# Designing a nanobody against ribonuclease 3

The target is ribonuclease 3 from Bacilli, an enzyme that cleaves double-stranded RNA. The site is a mostly helical surface that mixes acidic side chains with hydrophobic patches.

Target sequence, possibly one domain of the protein: MQQLQKKLAVDFGIDFSDVSLLETAFTHTSYANEHRLLKISHNERLEFLGDAVLQLIISRYLYQTYPQFPEGEMSKMRSTFVREESLAGFARACGFDRFLRLGKGEEKSGGRNRDTILGDLFEAFLGALLLDKGIETVEDFLYQVMIPQLEVGNFERVTDYKTALQEMLQVNGEIAIRYQVISESGPAHDKTFEVEVLVNDQALGRGRGRSKKQAEQAAAKNAVEAGN

Starting nanobody: QVQLQESGGGLVQAGGSLRLSCAASGISIKNYPVAWYRQTPGKQRERIAIIAPLDKIRYVDSVKGRFTISRDDAKNTMYLQMNSLIPEDTAVYYCNLKIAPYGEITNFWGRGTQVTVSS

Predicted structure:
């Protein structure tokens, strides 16, 4: 636990106070079950709490960052970010997997690399951090670890800006939205498309991509973000 | 190759001001968390200020109201304005950049710049 406390302070600026709470967050039920006489707490209740704080912070982030997106799109984005595979990836990115206490059977079966276990670990850590340092520190941690990955590119792949643009422009009546390829460049196996989105025959945005579909999403994104 | 280069440290009287700069090369600092840490002998580094994505800024209580972190993305540089300095601010100051290109999050550090506040 001293190595983990040092890691949290140096890597993330977290001066974690309650060592027993941190140990509990990093204790899988399989370890506790192998040590029943020691009455060791495991991380499932902290995971429960961590799920709630994670949902709150990610929901608030989406609400503040994408004020024009409808609830349905925000829910899709949130579920992608907080799904088991995503949370396991963040646990690995933080190097948390090497500090996890597993029972011998669970270790031998590959539990240290199992997405369910690592996703639960990430949430349990958030629950422990909430109790030890409060919600502002949990938000600070997520803005160091999780939010940058959402901003860099993976987030844009799951966002349907064409649908968002249509919903944003919806009025009492029909809106004519169409996409037009205005250029293609590059060799046949590595083409770049430039696409323009037109609303009632007026250009609102342009985008580029390696496919027509990607370029259309980029054009819609630029129209949504520019407000033109 | 990512490199961070601090400047602006030195000796200053209590109540004085200094402005630290950190120039980055080899990567754009836009969209990554950038921070200032400080370290006194015998203690581990303490993060004192951070700019996270979406310009989320946080300070530790001991510097809040006296220090201001900022960045200039066009110059690829971050700054720490330090006002109303006290002897307890004497430390080596490090700039920090976090990235996660593949797998584990990687911290990049500058070499540090000494700040000494005399009473």
């Amino acid at each position: 636990m001293q190595q983990l406390q040092k890691k949290l302070a140096v890597d993330f600026g977290i001066d974690f106070s309650d060592v027993s709470l941190l140990e509990t967050a990093f204790t899988h039920t399989s370890y506790a079950n192998e040590h029943r006489l020691l009455k060791i707490s495991h991380n499932e209740r902290l995971e429960f709490l961590g799920d709630a704080v994670l949902q709150l912070i990610i929901s608030r982030y989406l609400y503040q960052t994408y004020p024009q997106f409808p609830e349905g799109e925000m829910s899709k984005m949130r579920s992608t970010f907080v799904r088991e595979e995503s949370l396991a990836g963040f646990a690995r990115a933080c190097g948390f997997d090497r500090f996890l206490r597993l029972g011998k059977g669970e270790e031998k079966s590959g539990g240290r690399n199992r997405d369910t276990i690592l996703g639960d670990l990430f949430e349990a850590f958030l629950g422990a951090l909430l109790l030890d340092k409060g919600i502002e520190t949990v938000e600070d941690f997520l803005y160091q670890v999780m939010i940058p990955q959402l901003e860099v590119g993976n987030f844009e792949r799951v966002t349907d800006y064409k649908t968002a643009l249509q919903e944003m422009l919806q009025v009492n009546g029909e809106i004519a939205i169409r996409y037009q390829v205005i250029s293609e460049s590059g060799p046949a196996h590595d083409k770049t498309f430039e696409v323009e989105v037109l609303v009632n025959d007026q250009a609102l945005g342009r985008g580029r991509g390696r496919s027509k579909k990607q370029a259309e999403q980029a054009a819609a994104k630029n129209a949504v973000e520019a407000g033109n | 190759q990512v490199q961070l280069q601090e400047s602006g440290g030195g000796l200053v009287q209590a109540g004085g001001s200094l402005r630290l700069s950190c120039a980055a090369s080899g990567i754009s600092i836009k969209n990554y968390p950038v921070a200032w840490y400080r370290q006194t002998p015998g203690k581990q580094r303490e993060r004192i200020a951070i700019i996270a994505p979406l310009d989320k800024i946080r300070y530790v209580d001991s510097v809040k109201g006296r220090f201001t972190i900022s960045r200039d993305d066009a110059k690829n540089t971050m700054y720490l304005q330090m006002n109303s300095l006290i002897p307890e601010d004497t430390a080596v100051y490090y700039c920090n950049l976090k990235i996660a290109p593949y797998g584990e999050i990687t911290n990049f550090w500058g070499r540090g710049t000494q700040v000494t506040v005399s009473s």

All structures and binding effects here are computed, and none has been checked by experiment. Residues are numbered sequentially along each chain, without an antibody numbering scheme. Each design is made from the template, meaning the best design so far.

## 1. Ile50 to Phe and Ile105 to Thr

Changing binder Ile50 to Phe and Ile105 to Thr is predicted to destabilize the complex severely. In the template, Ile50 in CDR2 rests on target Gln144, while Ile105 in CDR3 lies against target Phe12, Ala93 and Val145 and shares a backbone hydrogen bond with Ala93.

The variant cannot be placed reliably on the target. Phenylalanine may crowd its site, or the smaller, polar threonine may suit a hydrophobic patch poorly, but the effects cannot be separated. The starting nanobody remains the template.

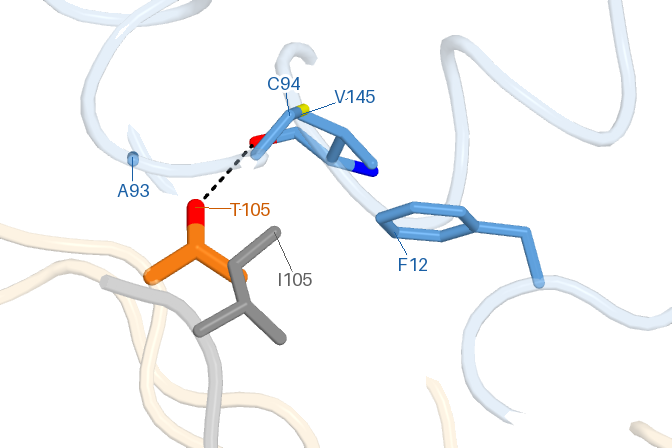
Ile105 to Thr, with the old side chain in gray, the new one in orange, and target Phe12, Ala93, Cys94 and Val145 in blue. Here and below, any dashes link polar atoms that lie close in one sampled model; some don't hold up in repeat predictions, and the text doesn't count them.

## 2. Pro53 to Ser and Ile105 to Arg

Binder Pro53 to Ser with Ile105 to Arg gives a large predicted loss, and both are dropped. Pro53 in CDR2 originally meets target Pro148, but no dependable binding arrangement emerges for the variant. Serine could loosen the loop, and arginine brings a charge to the nonpolar patch that Ile105 covers. Either or both could be responsible.

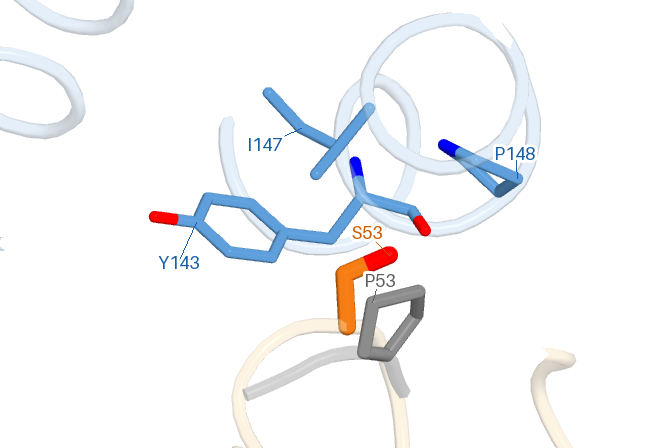
Pro53 to Ser, with the variant superimposed on the earlier pose beside target Tyr143, Ile147 and Pro148.

## 3. Ala52 to Leu

Ala52 to Leu in the binder's CDR2 is predicted to stabilize the complex. Alanine reaches only target Tyr143, whereas leucine spans Asp140, Tyr143 and Gln144, probably filling spare room along that helix.

Binder Pro53 also picks up target Ile147. Binder Arg47 gains a hydrogen bond to target Gln144, while losing its salt bridge to Asp140 and its contact with Gly13. Leu52 joins the template.

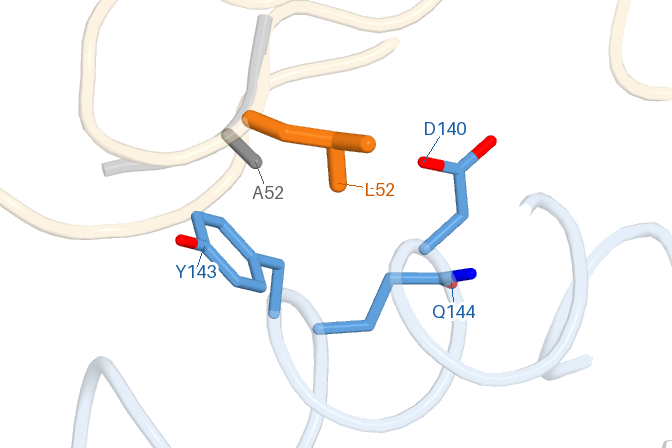
Ala52 to Leu beside target Asp140, Tyr143 and Gln144.

## 4. Lys56 to Ile

The CDR2 replacement Lys56 to Ile scores below the template. Both side chains lie against target Tyr143, but only lysine forms a salt bridge with target Glu139. The positive charge appears to matter at this acidic edge of the site, and lysine stays.

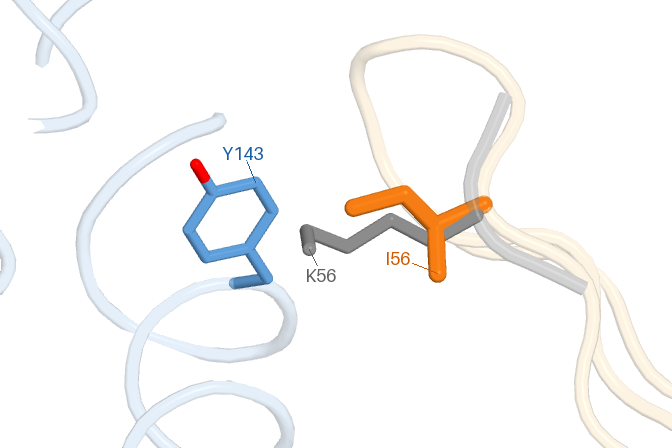
Lys56 to Ile near target Tyr143, with the old binder superimposed on the new pose.

## 5. Pro53 to Trp

Changing binder Pro53 to Trp is computed to be unfavorable. Tryptophan keeps proline's contacts with target Tyr143, Ile147 and Pro148, extends to Tyr61, Glu151 and Val152, and hydrogen-bonds to Tyr61. Elsewhere, binder Tyr37 and Trp109 settle against target Val10, while binder Leu54 loses target Tyr143.

A wider footprint is therefore no guarantee of a predicted gain. Proline, which is retained, may hold CDR2 in a shape that positions its neighbors well.

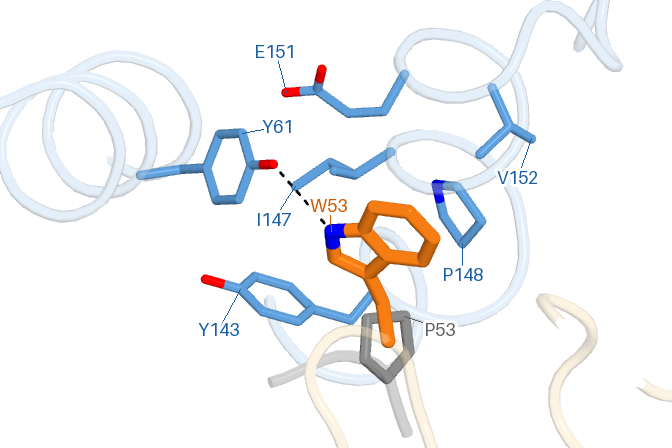
Pro53 to Trp among target Tyr61, Tyr143, Ile147, Pro148, Glu151 and Val152.

## 6. Pro53 to Tyr

Binder Pro53 to Tyr is predicted to be deleterious. Tyrosine covers the same target residues as proline, and binder Arg47 regains target Gly13. However, binder Leu54 loses target Tyr143, binder Lys56 loses its salt bridge to target Glu139, and binder Gln44 leaves target Val10.

Both aromatic replacements disturb Leu54, which supports the idea that proline organizes this loop. The template is unchanged.

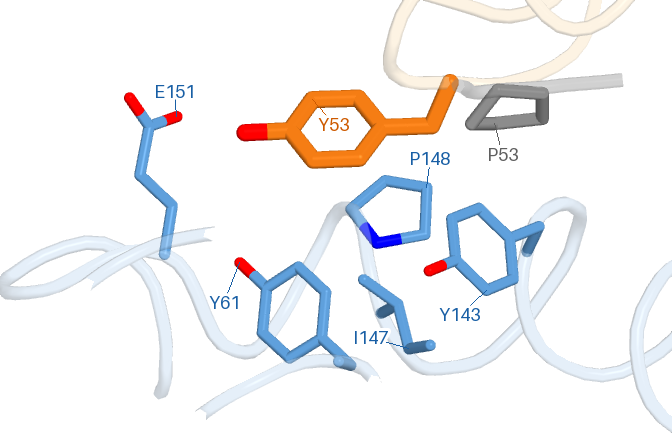
Pro53 to Tyr among target Tyr61, Tyr143, Ile147, Pro148 and Glu151.

## 7. Glu104 to Ile

Glu104 to Ile in CDR3 brings a predicted loss. The binder's glutamate leans on target Ala93 and forms a salt bridge with target Arg98, whereas isoleucine only grazes Ala93. Binder Arg47 recovers target Gly13, but that apparently does not make up for the missing charge pair and packing. Glutamate is kept.

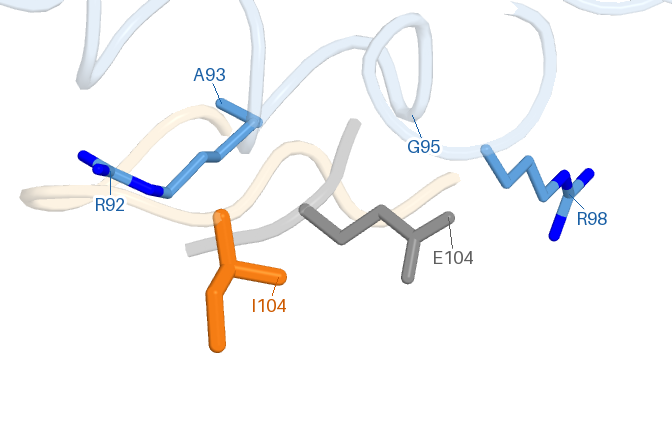
Glu104 to Ile near target Arg92, Ala93, Gly95 and Arg98.

## 8. Gly103 to Val

With binder Gly103 changed to Val, the design scores below the template and is set aside. This CDR3 glycine brushes target Gly89 and Ala93, and valine makes equally faint contact with Arg92 and Ala93. Binder Pro33 also loses target Gln144.

These contacts explain little. The loop may need a backbone conformation that is easy for glycine and costly for a branched residue.

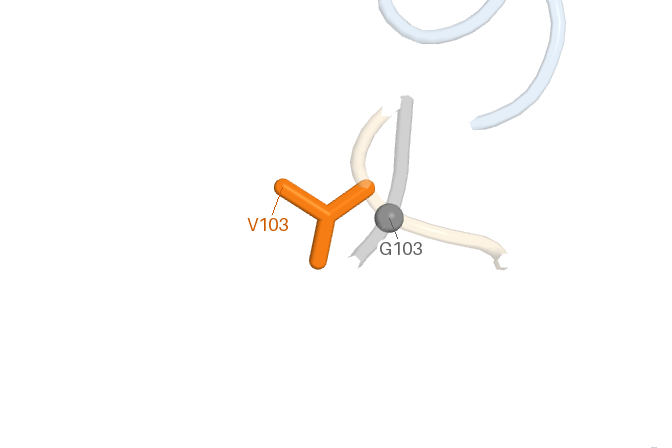
Gly103 to Val, with no target residue near enough to be shown.

## 9. Pro101 to Ala

Pro101 to Ala in CDR3 is predicted to be beneficial. Proline has no lasting contact with the target, and alanine only skims target Gln149. The packing changes lie elsewhere: binder Ala100, Tyr37 and Arg47 gain target Val145, Val10 and Gly13, respectively, while binder Pro33 loses target Gln144.

Removing proline's backbone constraint plausibly lets CDR3 settle more comfortably. Ala101 is carried forward.

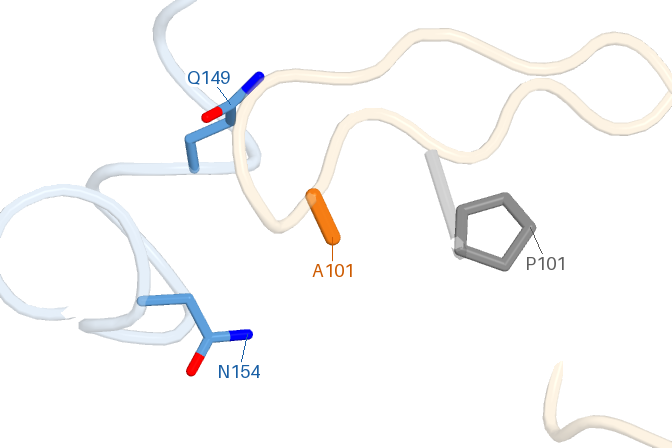
Pro101 to Ala near target Gln149 and Asn154, with the old binder superimposed on the new pose.

## 10. Lys98 to Leu

Binder Lys98 to Leu is predicted to be neutral. This CDR3 lysine hydrogen-bonds to the backbone of target Asp11 and lies along Gln144. Leucine meets target Phe12 instead, and binder Pro33 returns to target Gln144. The new packing seems roughly to offset the lost interactions, and the template stays as it is.

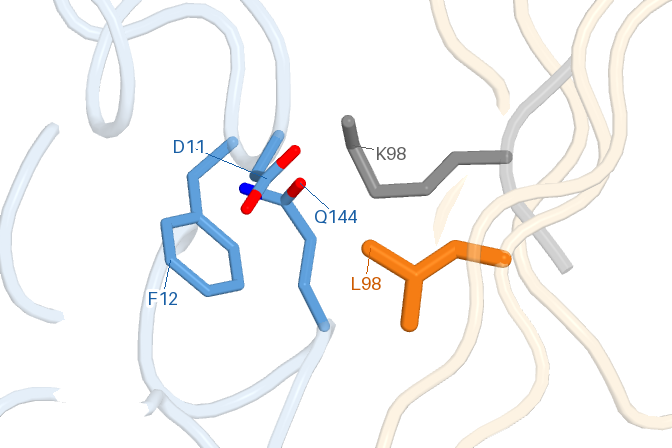
Lys98 to Leu beside target Asp11, Phe12 and Gln144.

## 11. Ile50 to Ser

Changing binder Ile50 to Ser scores about level with the template and is not adopted. Isoleucine touches target Gln144, whereas serine has no persistent partner, and binder Leu52 loses Gln144 too.

The framework may compensate. Binder Tyr37 now contacts target Gly13 and hydrogen-bonds to its backbone, while binder Gln44 reaches target Ala9.

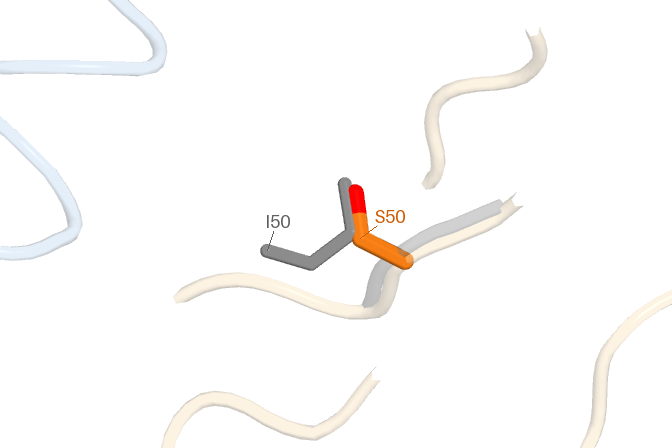
Ile50 to Ser, with the old binder superimposed on the new pose and no target residue close enough to draw.

## 12. Thr106 to Asp and Asn107 to His

Together, Thr106 to Asp and Asn107 to His in CDR3 leave predicted binding essentially unchanged. Neither residue at binder position 106 engages the target steadily. Histidine's ring sits against target Asp11, which asparagine hardly reaches, and binder Pro33 regains target Gln144. The added contact brings no clear net benefit, so the pair is not kept.

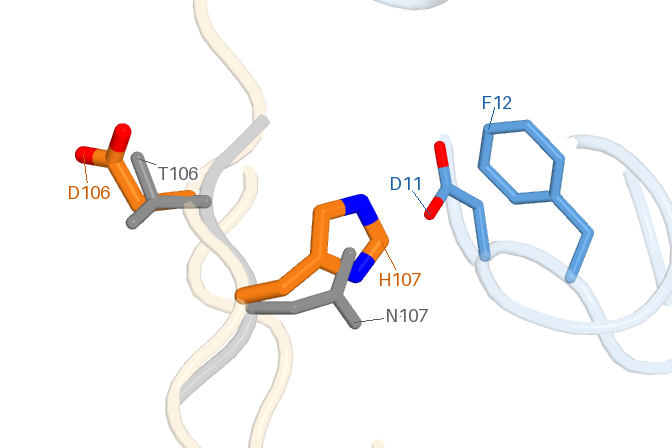
Asn107 to His and Thr106 to Asp near target Asp11 and Phe12, with the old binder superimposed on the new pose.

## 13. Lys98 to Leu and Asn107 to His

Combining binder Lys98 to Leu with Asn107 to His is computed to be favorable. Leucine keeps lysine's contact with target Gln144 but gives up the hydrogen bond to the backbone of target Asp11. Histidine now supplies a bond to that backbone and fits against Asp11 more closely than asparagine. Binder Arg47 and Leu52 lose target Gly13 and Tyr143, respectively.

Leu98 alone is predicted to be neutral, as is His107 alongside Asp106. A reasonable inference is that removing lysine frees the target backbone for histidine, although His107 is never tried by itself. Both replacements enter the template.

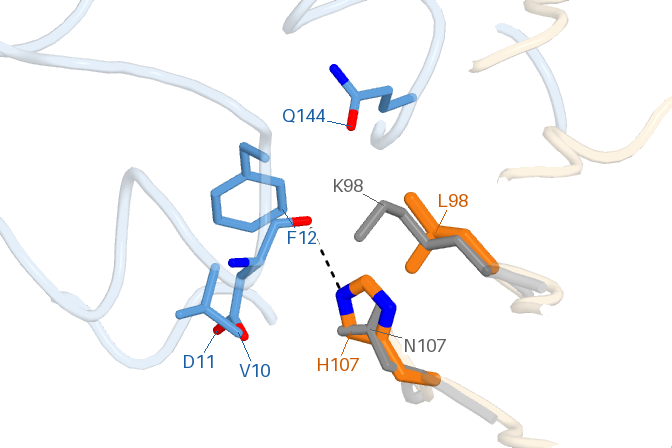
Lys98 to Leu and Asn107 to His beside target Val10, Asp11, Phe12 and Gln144.

## 14. Lys56 to Arg and Leu98 to Gly

Binder Lys56 to Arg with Leu98 to Gly is predicted to destabilize the complex. Arginine preserves lysine's salt bridges to target Glu139 and Asp140 and its contact with Tyr143, and adds packing against Glu139. Glycine gives up leucine's contact with target Gln144, which binder Ile50 also loses.

That pattern suggests a gap left by glycine, but the paired replacement cannot clear arginine. Neither is retained.

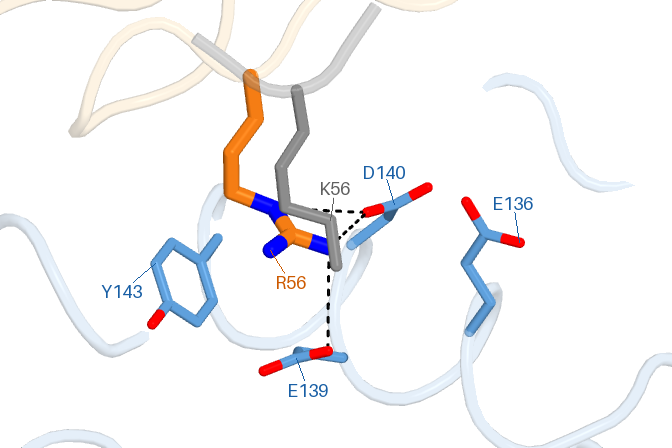
Lys56 to Arg beside target Glu136, Glu139, Asp140 and Tyr143.

## 15. Ala101 to Leu

Binder Ala101 to Leu yields neither a predicted gain nor a loss, so alanine stays. Leucine rests on target Gln149 and Val152, where alanine only skims Gln149. Since the extra packing makes little difference, the earlier gain here more likely comes from removing proline than from a particular side chain.

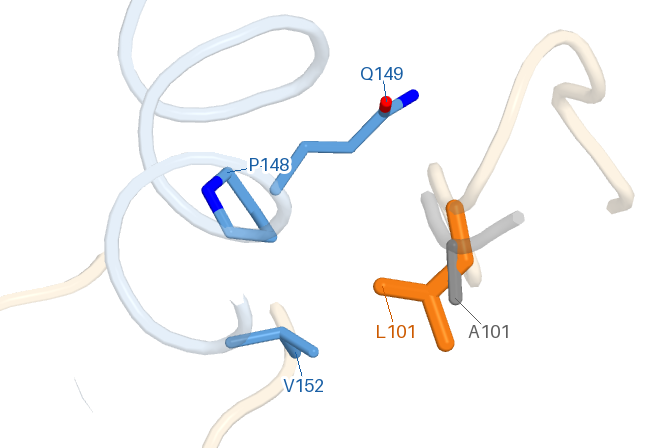
Ala101 to Leu near target Pro148, Gln149 and Val152, with the old binder superimposed on the new pose.

## 16. Tyr32 to Phe

In CDR1, Tyr32 to Phe is predicted to be neutral. Without its hydroxyl, the ring makes fuller contact with target Pro148, but binder Pro53 loses that same residue. One nonpolar contact appears to substitute for another, and the template keeps tyrosine.

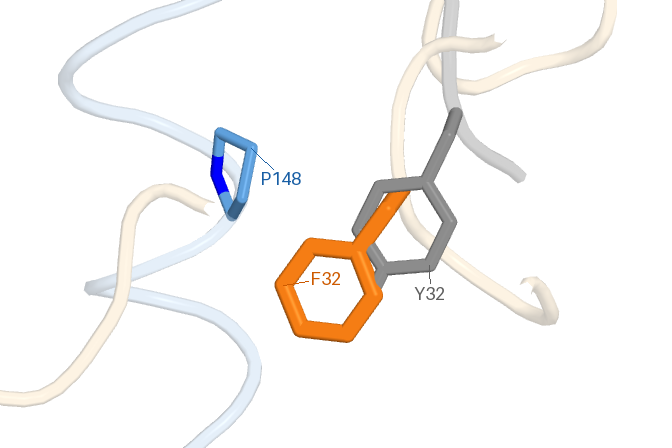
Tyr32 to Phe beside target Pro148.

## 17. Leu52 to Tyr

Changing binder Leu52 to Tyr scores far below the template. Tyrosine keeps leucine's contacts with target Asp140 and Gln144 and adds Tyr143, but binder Ile50 loses target Gln144 and binder Ala100 loses target Val145.

Taken with alanine, this suggests a preferred size: leucine fills the space, while a rigid aromatic ring may push neighboring contacts apart. Leucine stays.

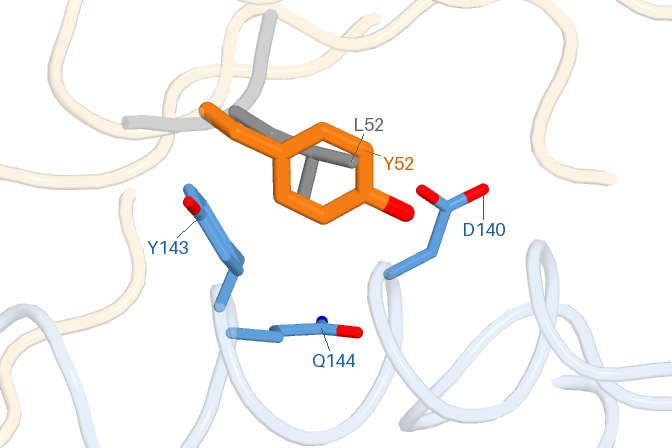
Leu52 to Tyr beside target Asp140, Tyr143 and Gln144.

## The resulting nanobody

Design 13 is the best overall, with a large predicted gain over the start and a confidently modeled interface. It carries Ala52 to Leu, Lys98 to Leu, Pro101 to Ala and Asn107 to His.

Final sequence: QVQLQESGGGLVQAGGSLRLSCAASGISIKNYPVAWYRQTPGKQRERIAIILPLDKIRYVDSVKGRFTISRDDAKNTMYLQMNSLIPEDTAVYYCNLLIAAYGEITHFWGRGTQVTVSS

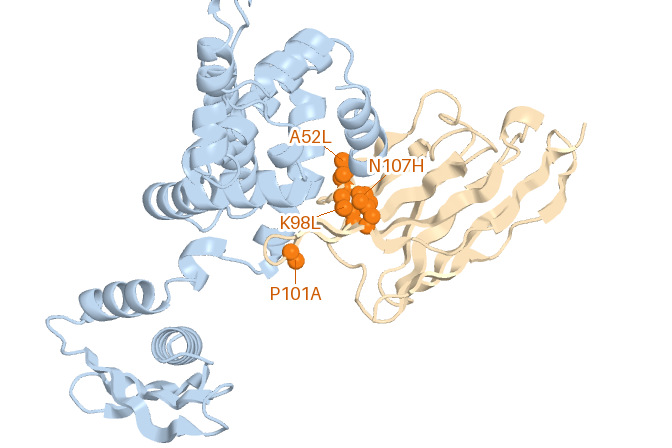
The final complex, with the target in pale blue, the binder in pale orange and side chains that differ from the start as orange spheres.

## What this target wants from a binder

In CDR2, the predictions favor moderately sized hydrophobic residues next to positive charges. Binder Leu52 covers target Asp140 and Gln144, while binder Pro53 and Leu54 together cover target Tyr61, Tyr143, Ile147 and Pro148. Binder Lys56 and Arg58 pair with the acidic strip of target Glu136, Glu139 and Asp140.

In CDR3, they favor Leu98 together with His107, glycine at 103, glutamate at 104, and alanine or leucine over proline at 101. Binder Ala100 and Ile105 provide nonpolar contact around target Val145. Binder His107 and the framework residues Tyr37 and Arg47 hydrogen-bond to the target backbone from Val10 to Phe12.

The predictions argue against tyrosine at binder position 52, large aromatics at 53, valine at 103, and trading the charge at 56 or 104 for isoleucine. Polar or charged residues at 105 also look risky, though that evidence comes only from paired replacements. Extra contact at one position is worth little in these models if it costs the neighboring residues their fit.